The target is a probable Brix domain-containing ribosomal biogenesis protein from a Candidatus Bathyarchaeota archaeon.

Target sequence: MILLTTSRRPTRNVRTFCRDLSHVIPGTLRVNRGKLSRMGIAEKALELNAEKVAVIDRWKGGPGKIQLFRVVGGEGLKLIPPIIYLRGVTLRREIPGAIIRGRRIKSMAILESQGATSDIEKFKNACSEFFEIPIISQSEVLGGKYDAFMKIFTDKVGYLIVTFILLPEKIETGPRMKISHLIWETNHAG

Starting nanobody binder, numbered sequentially along the chain: QVKLEESGGGLVQAGGSLRLSCAASERIPDVHAMAWFRQAPGAEREFVAVIMLIDGNTYYADSVKGRFTISRDNAKVTVYLQMNNLKREDTAVYFCAVAVRGYSVSKPEQYDYWGQGTQVTVSS

Predicted starting complex, target first:
């Protein structure tokens, strides 16, 4: 079980993005941040049997950063790399042709990609470990085992994109994330 | 045409300090990260430090953590590197870099704009 929440005082778009992720990624549960401290979130996660927490922080009214944590007993939250800085998101309701209603996503994988850089492969592995979802080949995607897949790729302009695709239709359901930067050196906060 | 210009390099004794500056010739839209890299003779260009514009957080290579501080001018595309307790191993050409479209802080190819570099030489 993975808990999804926001920083304090989230905007409407940050709340919606958090909800969109909770509806798409299996094994995730959204919890309102309210006034909970970082320790309060850790305690809430323990109550819900969640060993991992993702926190969505805001910037300029929208989702700006995602931090990934492991719950460490009575010690609170331990940051897991990477810190995911966002350029922006496209909410599921904003994606033309997205099928949002009437679909339950119970199984998900990450699509393996050809020619991916080592940085993208490292990110895929980190997402696979954190969200507890396998990386699969394109032939396995066609095998009908999964309800959706997470796609991690660079677009034609060179931006790193994360989105979600429904199966068997192969229709983007979102949310879509445009990555700003990935920070792997989380033990070095000055 | 945007140009980045480093300054503040020079010769310094081990244990000494230097402050590098980097200024852009004009405003760069949609900047997400500003960084310093360095390159010793015969080596690949390596990551030193980055400041994220979204939250102002800073991140450092292990070899410089605790000794170097990256900072920026909030009003301009200007980035600084304060280098303290310098060691012979810090001798290199130092480059500033700005990312608009990149996603990796440690990979030089992920930066859109580069300075020409400034030499830092640490003597015993």
């Amino acid at each position: 079980m993975i808990l999804l929440t926001t920083s304090r005082r989230p905007t409407r778009n940050v709340r919606t993005f958090c909800r969109d992720l909770s509806h798409v990624i299996p094994g995730t549960l959204r919890v309102n941040r309210g006034k909970l401290s970082r320790m309060g979130i850790a305690e809430k996660a323990l109550e819900l049997n969640a060993e991992k927490v993702a926190v969505i922080d805001r910037w300029k009214g929208g989702p700006g950063k995602i931090q990934l944590f492991r719950v460490v007993g009575g010690e609170g939250l331990k940051l897991i790399p990477p810190i995911i800085y966002l350029r922006g998101v496209t909410l599921r309701r904003e994606i033309p042709g997205a099928i949002i209603r009437g679909r339950r996503i119970k199984s998900m994988a990450i699509l393996e990609s050809q020619g991916a850089t080592s940085d993208i492969e490292k990110f895929k592995n980190a997402c696979s470990e954190f969200f507890e979802i396998p990386i699969i080949s394109q032939s396995e995607v066609l095998g009908g085992k999964y309800d959706a897949f997470m796609k991690i790729f660079t677009d034609k302009v060179g931006y790193l994109i994360v989105t979600f695709i429904l199966l068997p239709e192969k229709i983007e359901t979102g949310p879509r994330m445009k990555i700003s930067h990935l920070i792997w050196e989380t033990n070095h906060a000055g | 045409q945007v140009k980045l210009e480093e300054s503040g390099g020079g010769l310094v004794q081990a244990g000494g300090s230097l402050r590098l500056s980097c200024a852009a010739s004009e405003r760069i839209p949609d900047v997400h990260a500003m960084a310093w890299f360095r390159q010793a003779p015969g080596a690949e260009r390596e990551f030193v430090a980055v400041i994220m514009l979204i939250d102002g957080n800073t991140y450092y290579a292990d070899s410089v953590k605790g000794r170097f501080t990256i900072s920026r001018d909030n009003a301009k595309v200007t980035v600084y590197l304060q280098m303290n307790n310098l060691k012979r191993e810090d001798t290199a050409v130092y480059f500033c870099a700005v990312a608009v479209r990149g996603y990796s802080v440690s990979k030089p190819e992920q930066y859109d704009y580069w300075g020409q570099g400034t030499q830092v030489t640490v003597s015993s």

All structures here are modeled, and every effect on binding is a prediction, not a measurement.

The binder's Ile54, in CDR2, packs against target Trp59 and Tyr85, with a backbone hydrogen bond to Trp59. Its Ser104, in CDR3, grazes target Asp119 and His181. What predicted consequence do I54L and S104F together have for binding? It becomes weaker. Phe104 rests on target Asp119, Leu182 and Trp184, but Leu54 loses the hydrogen bond. Binder Arg101 and Gly102 also lose backbone bonds to target Arg87, though binder His32 gains a bond to it. The lost bonds may outweigh the added packing.

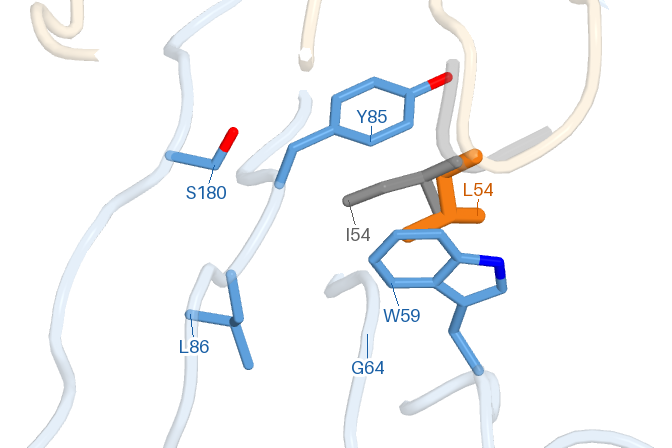
I54L beside target Trp59, Gly64 and Tyr85, with the old side chain gray, the new one orange and target residues blue. These views use one predicted model apiece and draw its polar contacts as dashes; the description keeps to bonds found in a majority of the models.

I54Y alone puts an aromatic ring where the binder's Ile54 meets target Trp59 and Tyr85. Is this mutant predicted to be a weaker or stronger partner? Weaker, it appears. No reliable bound arrangement emerges, so a poor fit of the rigid ring is only a guess.

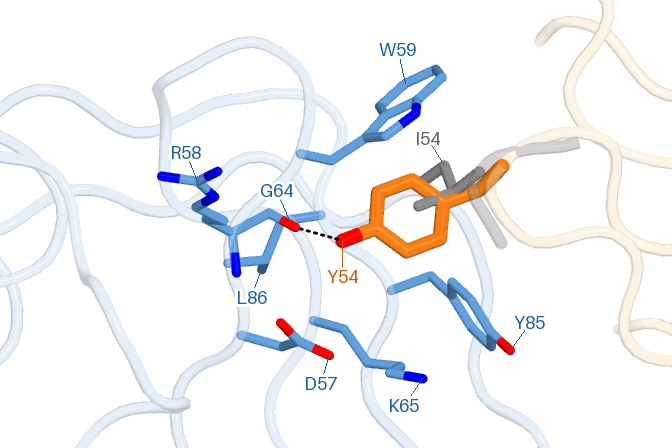
I54Y among target Trp59, Gly64, Lys65 and Tyr85.

The binder's Gly56, in CDR2, has no lasting target contact, while its Arg101, in CDR3, packs on target Tyr159 and bonds through its backbone to target Arg87. Is modeled binding preserved with G56D and R101S? Preserved and improved, so this becomes the current lead. The contacts stay the same and do not explain the gain. Removing positive charge near target Arg87 may help, but neither substitution is tested alone.

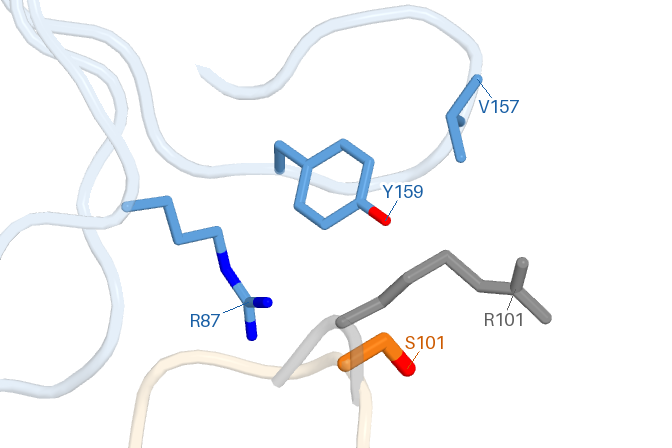
R101S near target Arg87, Val157 and Tyr159.

The binder's Val31, in CDR1, has no steady hold on the target. Is V31D expected to improve or worsen binding? It improves it greatly and joins the current lead. Asp31 packs on target Trp59 and forms a salt bridge with target Arg87, so charge pairing probably drives the gain. Binder Asp30 now pairs with target Lys60, and binder Ser101 bonds to Arg87. Binder Gly102 trades its bond with Arg87 for one with the backbone of target Ser180, while binder His32 lets go of both.

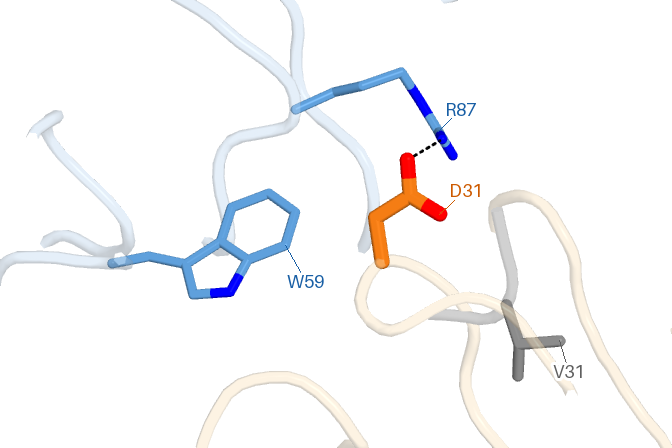
V31D with target Trp59 and Arg87, the old binder laid onto the new pose.

The binder's Asp55, in CDR2, forms a salt bridge with target Lys65 and a hydrogen bond with target Tyr85. Its Tyr103, in CDR3, packs on target Leu160, Ile179 and Leu182 and bonds to the backbone of the first two. What do D55A and Y103F together do to predicted binding? It becomes much weaker, with no dependable pose. Removing both a carboxylate and a hydroxyl probably costs polar anchors, though this mutant cannot separate the two.

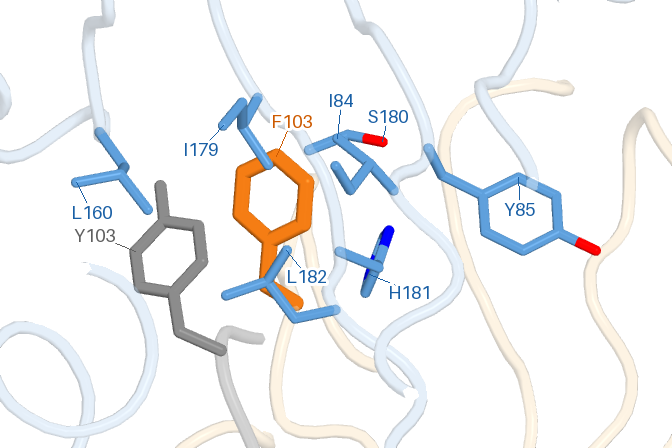
Y103F near target Leu160, Ile179 and Leu182, the mutant laid onto the earlier design's pose.

The binder's Ser101 hydrogen-bonds to target Arg87 and the backbone of target Ser180, and packs on Ser180 and target Tyr159. Is S101E a weaker or stronger partner in the model? Weaker, it appears. Glu101 keeps the packing but loses both bonds and forms no salt bridge with Arg87. A nearby opposite charge seems of little use if the longer side chain cannot align with it.

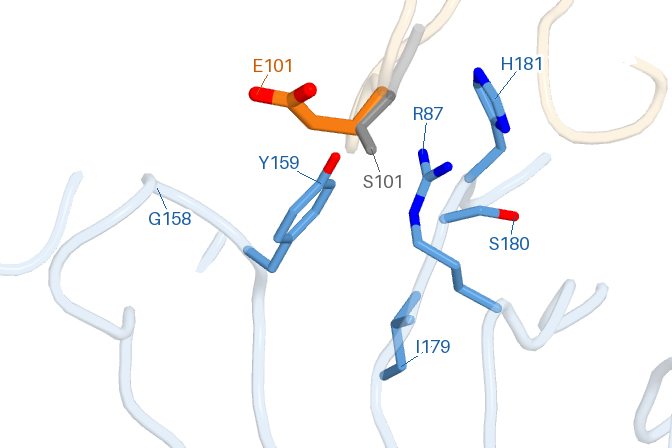
S101E among target Arg87, Tyr159 and Ser180.

The binder's Ser106, in CDR3, hydrogen-bonds to target Glu185. Is predicted binding preserved in S106F? No, it is sharply reduced. Phe106 lies against Glu185 without bonding, binder Asp62 comes near that like charge, and binder Lys107 stops packing on target Asp119. Binder Ile54 and Ser104 gain hydrogen bonds, but a bulky nonpolar ring beside a carboxylate, plus the repulsion, probably costs more.

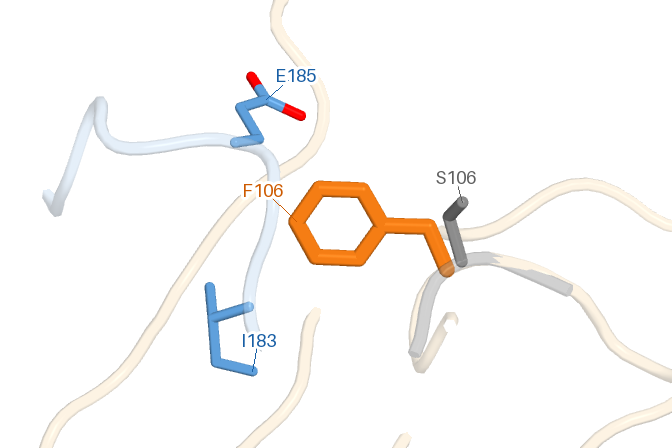
S106F beside target Ile183 and Glu185.

In the current lead, Ile54 packs on target Trp59 and Tyr85. Does I54Q improve or worsen computed binding? It improves it, and the substitution is carried forward. Gln54 keeps both contacts and adds a hydrogen bond to the backbone of target Gly64. Its flexible chain can apparently lie along the rings while its amide reaches a polar partner, which isoleucine cannot do.

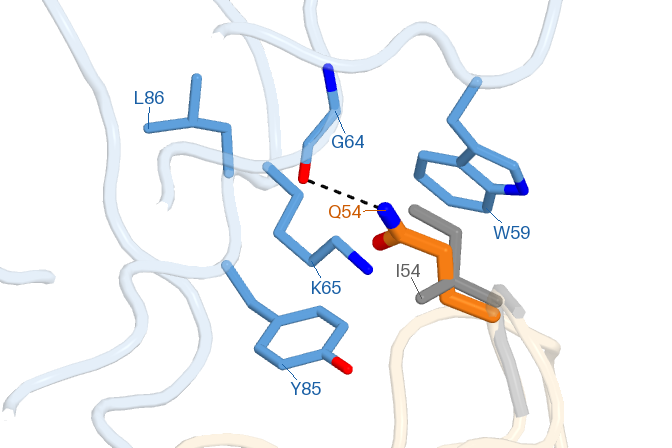
I54Q with target Trp59, Gly64 and Tyr85.

The binder's Ser101 now bonds to target Arg87 and rests on target Tyr159. What consequence is S101P predicted to have? Binding becomes far weaker. Pro101 packs on target Gly158 and Tyr159, but its bond to Arg87 is gone, as is the backbone bond from binder Val100 to Arg87. Proline restricts the backbone and lacks an amide hydrogen, so it probably distorts this stretch of CDR3.

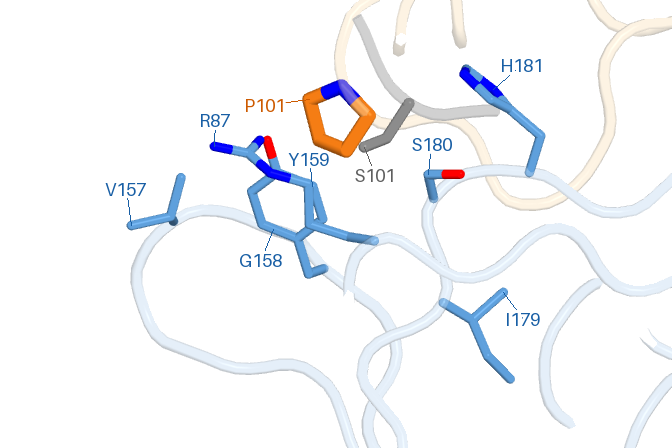
S101P near target Arg87, Gly158 and Tyr159.

The binder's Gln54 touches target Trp59 and Tyr85 and bonds to target Gly64, while its Val105, in CDR3, packs on target Ile183. Should the mutant with Q54W and V105M be a weaker or stronger partner? Weaker, the model suggests. Trp54 spreads onto target Leu86 and Arg87 and gains a backbone bond to Trp59, and Met105 also reaches target His181. However, the Gly64 bond and binder Ser101's bond to Arg87 disappear. The result fits a dislike of rings at position 54, although Met105 may contribute.

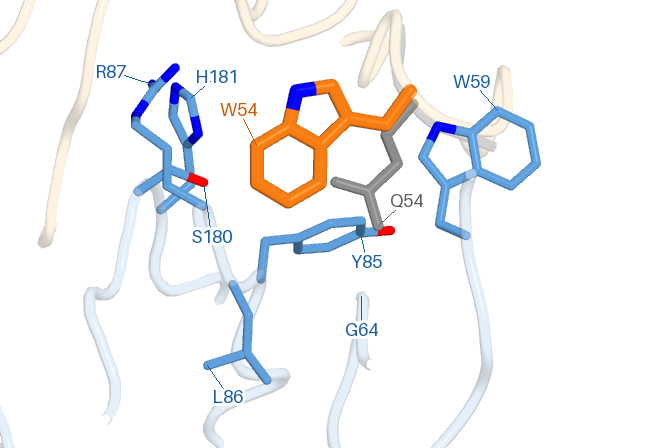
Q54W among target Trp59, Tyr85, Leu86 and Arg87.

The binder's Tyr103 packs on target Leu160, Ile179 and Leu182, bonds to the backbone of the first two, and makes its own backbone bond to target Trp184. Is modeled binding preserved in Y103L? Yes, essentially, and the current lead stays. Leu103 packs on target Asp119, Leu160 and Leu182 and keeps the Trp184 bond. Binder Ser101 and Ser106 lose their hydrogen bonds without evident cost. The tyrosine hydroxyl looks dispensable, which points toward D55A in the earlier pair without proving it responsible.

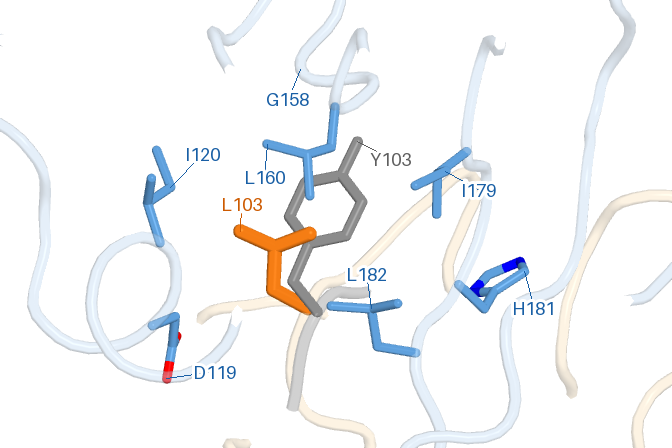
Y103L near target Asp119, Leu160 and Leu182.

The binder's Asp55 pairs with target Lys65 and bonds to target Tyr85, and its Ser106 bonds to target Glu185. Do D55Q and S106N together improve or worsen predicted binding? They worsen it. Gln55 hydrogen-bonds to target Asp57, Lys65 and the Arg58 backbone, but gives up the salt bridge and Tyr85. Asn106 only brushes Glu185. Neutral bonds may be a poor replacement for the charge pair, though either substitution could be responsible.

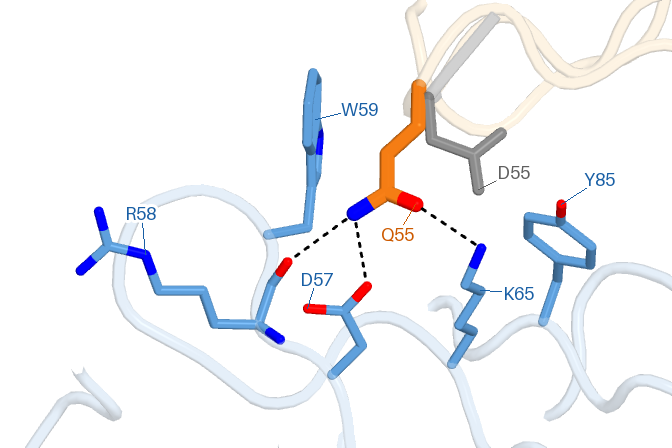
D55Q among target Asp57, Arg58, Lys65 and Tyr85.

The binder's Gly102 makes backbone hydrogen bonds with target Ser180, His181 and Leu182. What consequence does G102F have in the model? Essentially none, and it is not adopted. Phe102 keeps the bonds to Ser180 and Leu182 and packs on target His181 and Ile183, while binder Val105 loses Ile183. The backbone pairing probably matters most here, with the ring merely exchanging one contact for another.

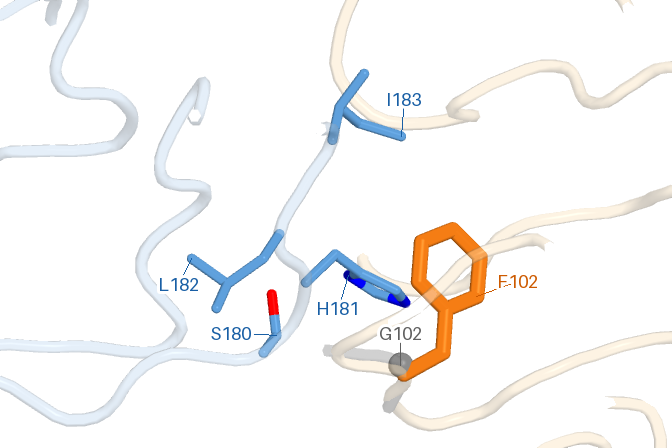
G102F along target Ser180, His181, Leu182 and Ile183.

Y103K places a charged side chain where the binder's Tyr103 meets target Leu160, Ile179 and Leu182. Is the predicted result a weaker or stronger partner? Apparently neither, so Tyr103 stays. Lys103 packs on target Asp119, Ile120 and Leu160, bonds to the backbone of target Gly158, and retains the backbone bond to target Trp184. Like leucine, its hydrocarbon stretch seems to supply enough packing.

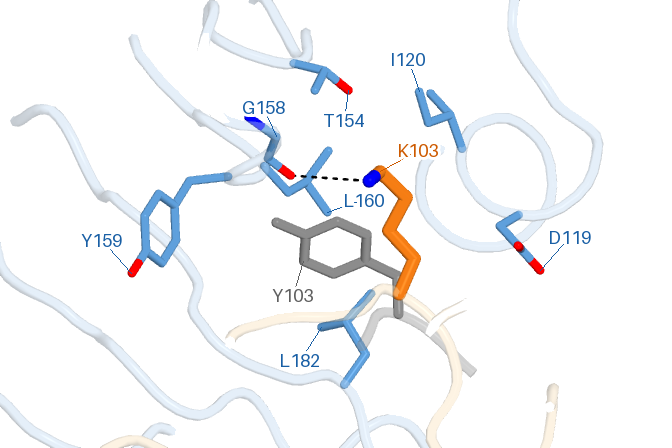
Y103K near target Asp119, Ile120, Gly158 and Leu160.

The binder's Ser104 only skims target Asp119, Leu182 and Trp184. Is binding expected to be preserved in S104G? No, it is reduced. Gly104 still skims Leu182 and Trp184, but binder Tyr103 and Ser101 lose hydrogen bonds. Those bonds also vanish in neutral mutants, so the contacts do not fully explain the drop. Glycine may make the loop too flexible.

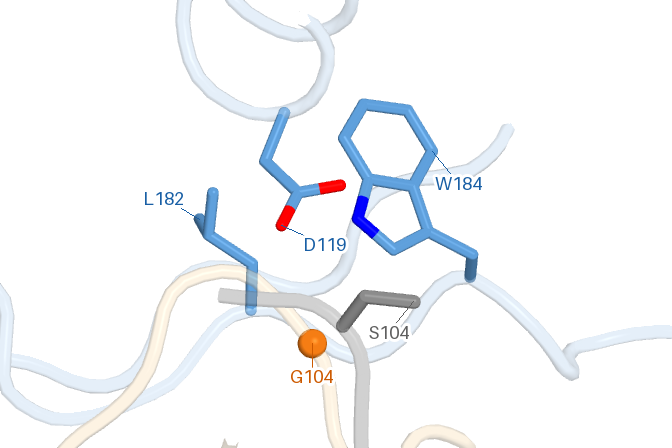
S104G beside target Asp119, Leu182 and Trp184.

The binder's Asn57, in CDR2, lightly contacts target Lys65 and Tyr85. Does N57S improve or worsen modeled binding? Neither; it looks neutral and is not kept. Ser57 gains a hydrogen bond to Tyr85, which may add little because binder Asp55 and Tyr59 already bond to that residue.

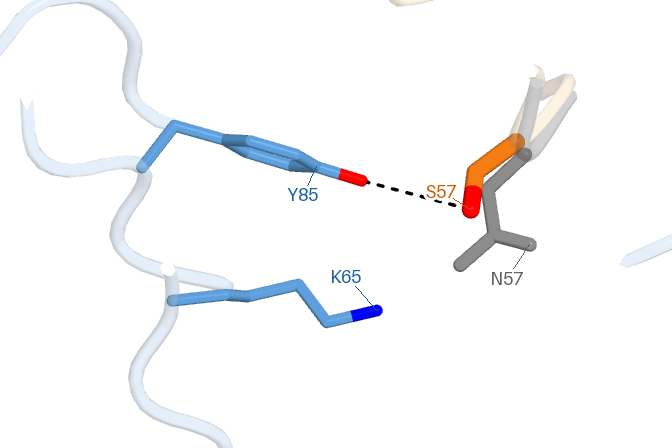
N57S with target Lys65 and Tyr85.

The binder's Asp31 packs on target Trp59 and forms a salt bridge with target Arg87, while its Ser101 bonds to Arg87 and rests on target Tyr159. What follows for predicted binding from D31N with S101L? It becomes weaker. Asn31 keeps its packing but loses the salt bridge and a backbone bond to target His181. Leu101 packs on target Gly158, Tyr159 and Ser180 without bonding to Arg87. Both substitutions remove a polar link to that arginine, so neither can be singled out.

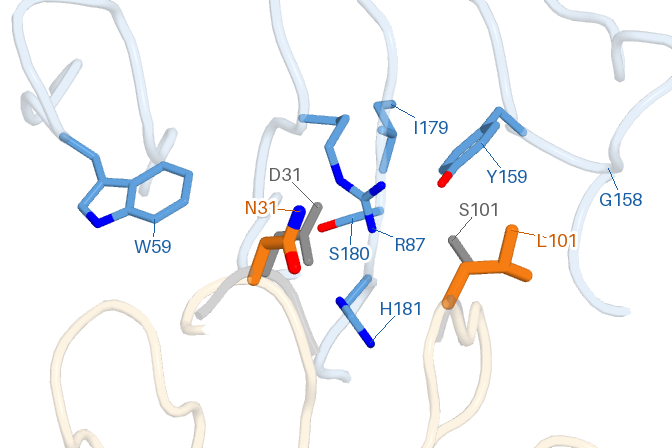
S101L and D31N around target Trp59, Arg87, Tyr159 and Ser180.

The binder's Val100 makes backbone bonds to target Arg87 and His181, and its Ser104 grazes target Asp119, Leu182 and Trp184. Do V100Q and S104M make a weaker or stronger partner in the model? Apparently neither, and the current lead stands. Gln100 bonds to target Tyr159, and Met104 packs on target Asp119, Lys122 and Trp184. These gains may be offset by lost links from binder positions 100 and 101 to Arg87, Ser106 to target Glu185, and Lys107 to Asp119.

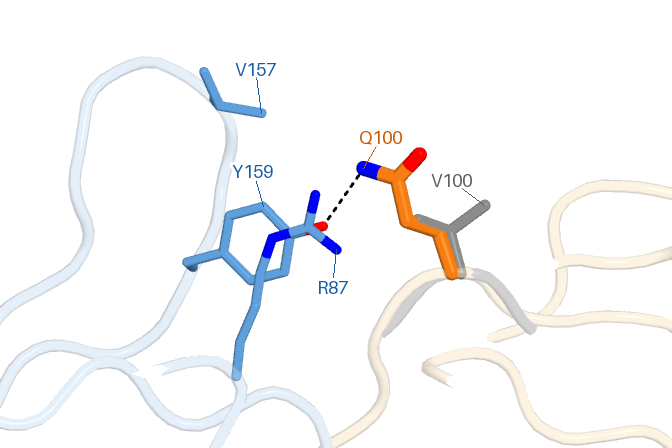
V100Q near target Arg87, Val157 and Tyr159.

The best design carries V31D, I54Q, G56D and R101S, and is predicted to bind far better than the starting nanobody, with a confidently modeled interface.

Final sequence: QVKLEESGGGLVQAGGSLRLSCAASERIPDDHAMAWFRQAPGAEREFVAVIMLQDDNTYYADSVKGRFTISRDNAKVTVYLQMNNLKREDTAVYFCAVAVSGYSVSKPEQYDYWGQGTQVTVSS

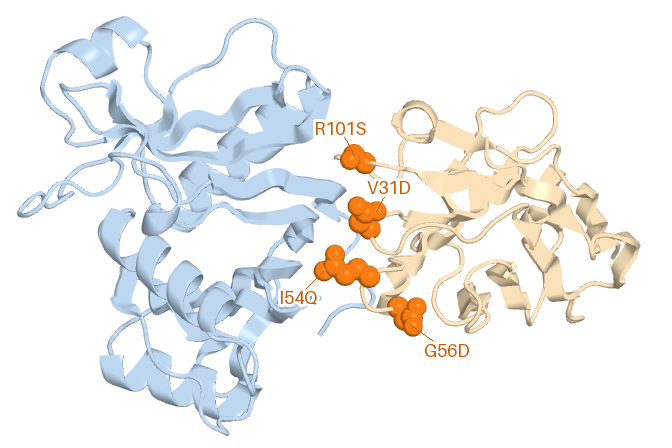
The final complex, with the target pale blue, the binder pale orange and side chains that differ from the start as orange spheres.

The predictions favor a binder that answers this target's charges with well-placed partners. Binder Asp31 against target Arg87 gives the largest gain, and binder Asp55 against target Lys65 looks worth keeping, although it is only changed in paired substitutions. Position 54 does best with a flexible amide that packs on target Trp59 and Tyr85 and reaches the Gly64 backbone. Binder Met52 and Tyr59, never varied, cover target Tyr85 and Ile183.

In CDR3, the models favor small, polar serines at 101 and 106, and backbone pairing between position 102 and the target strand from Ser180 to Leu182. Position 103 accepts tyrosine, leucine or lysine, each packing on target Leu160. The predictions argue most strongly against proline at 101, phenylalanine at 106 and the combination of D55A with Y103F, and also against tyrosine at 54, glutamate at 101 and glycine at 104. Extra bulk brings no predicted gain merely by touching more of the target.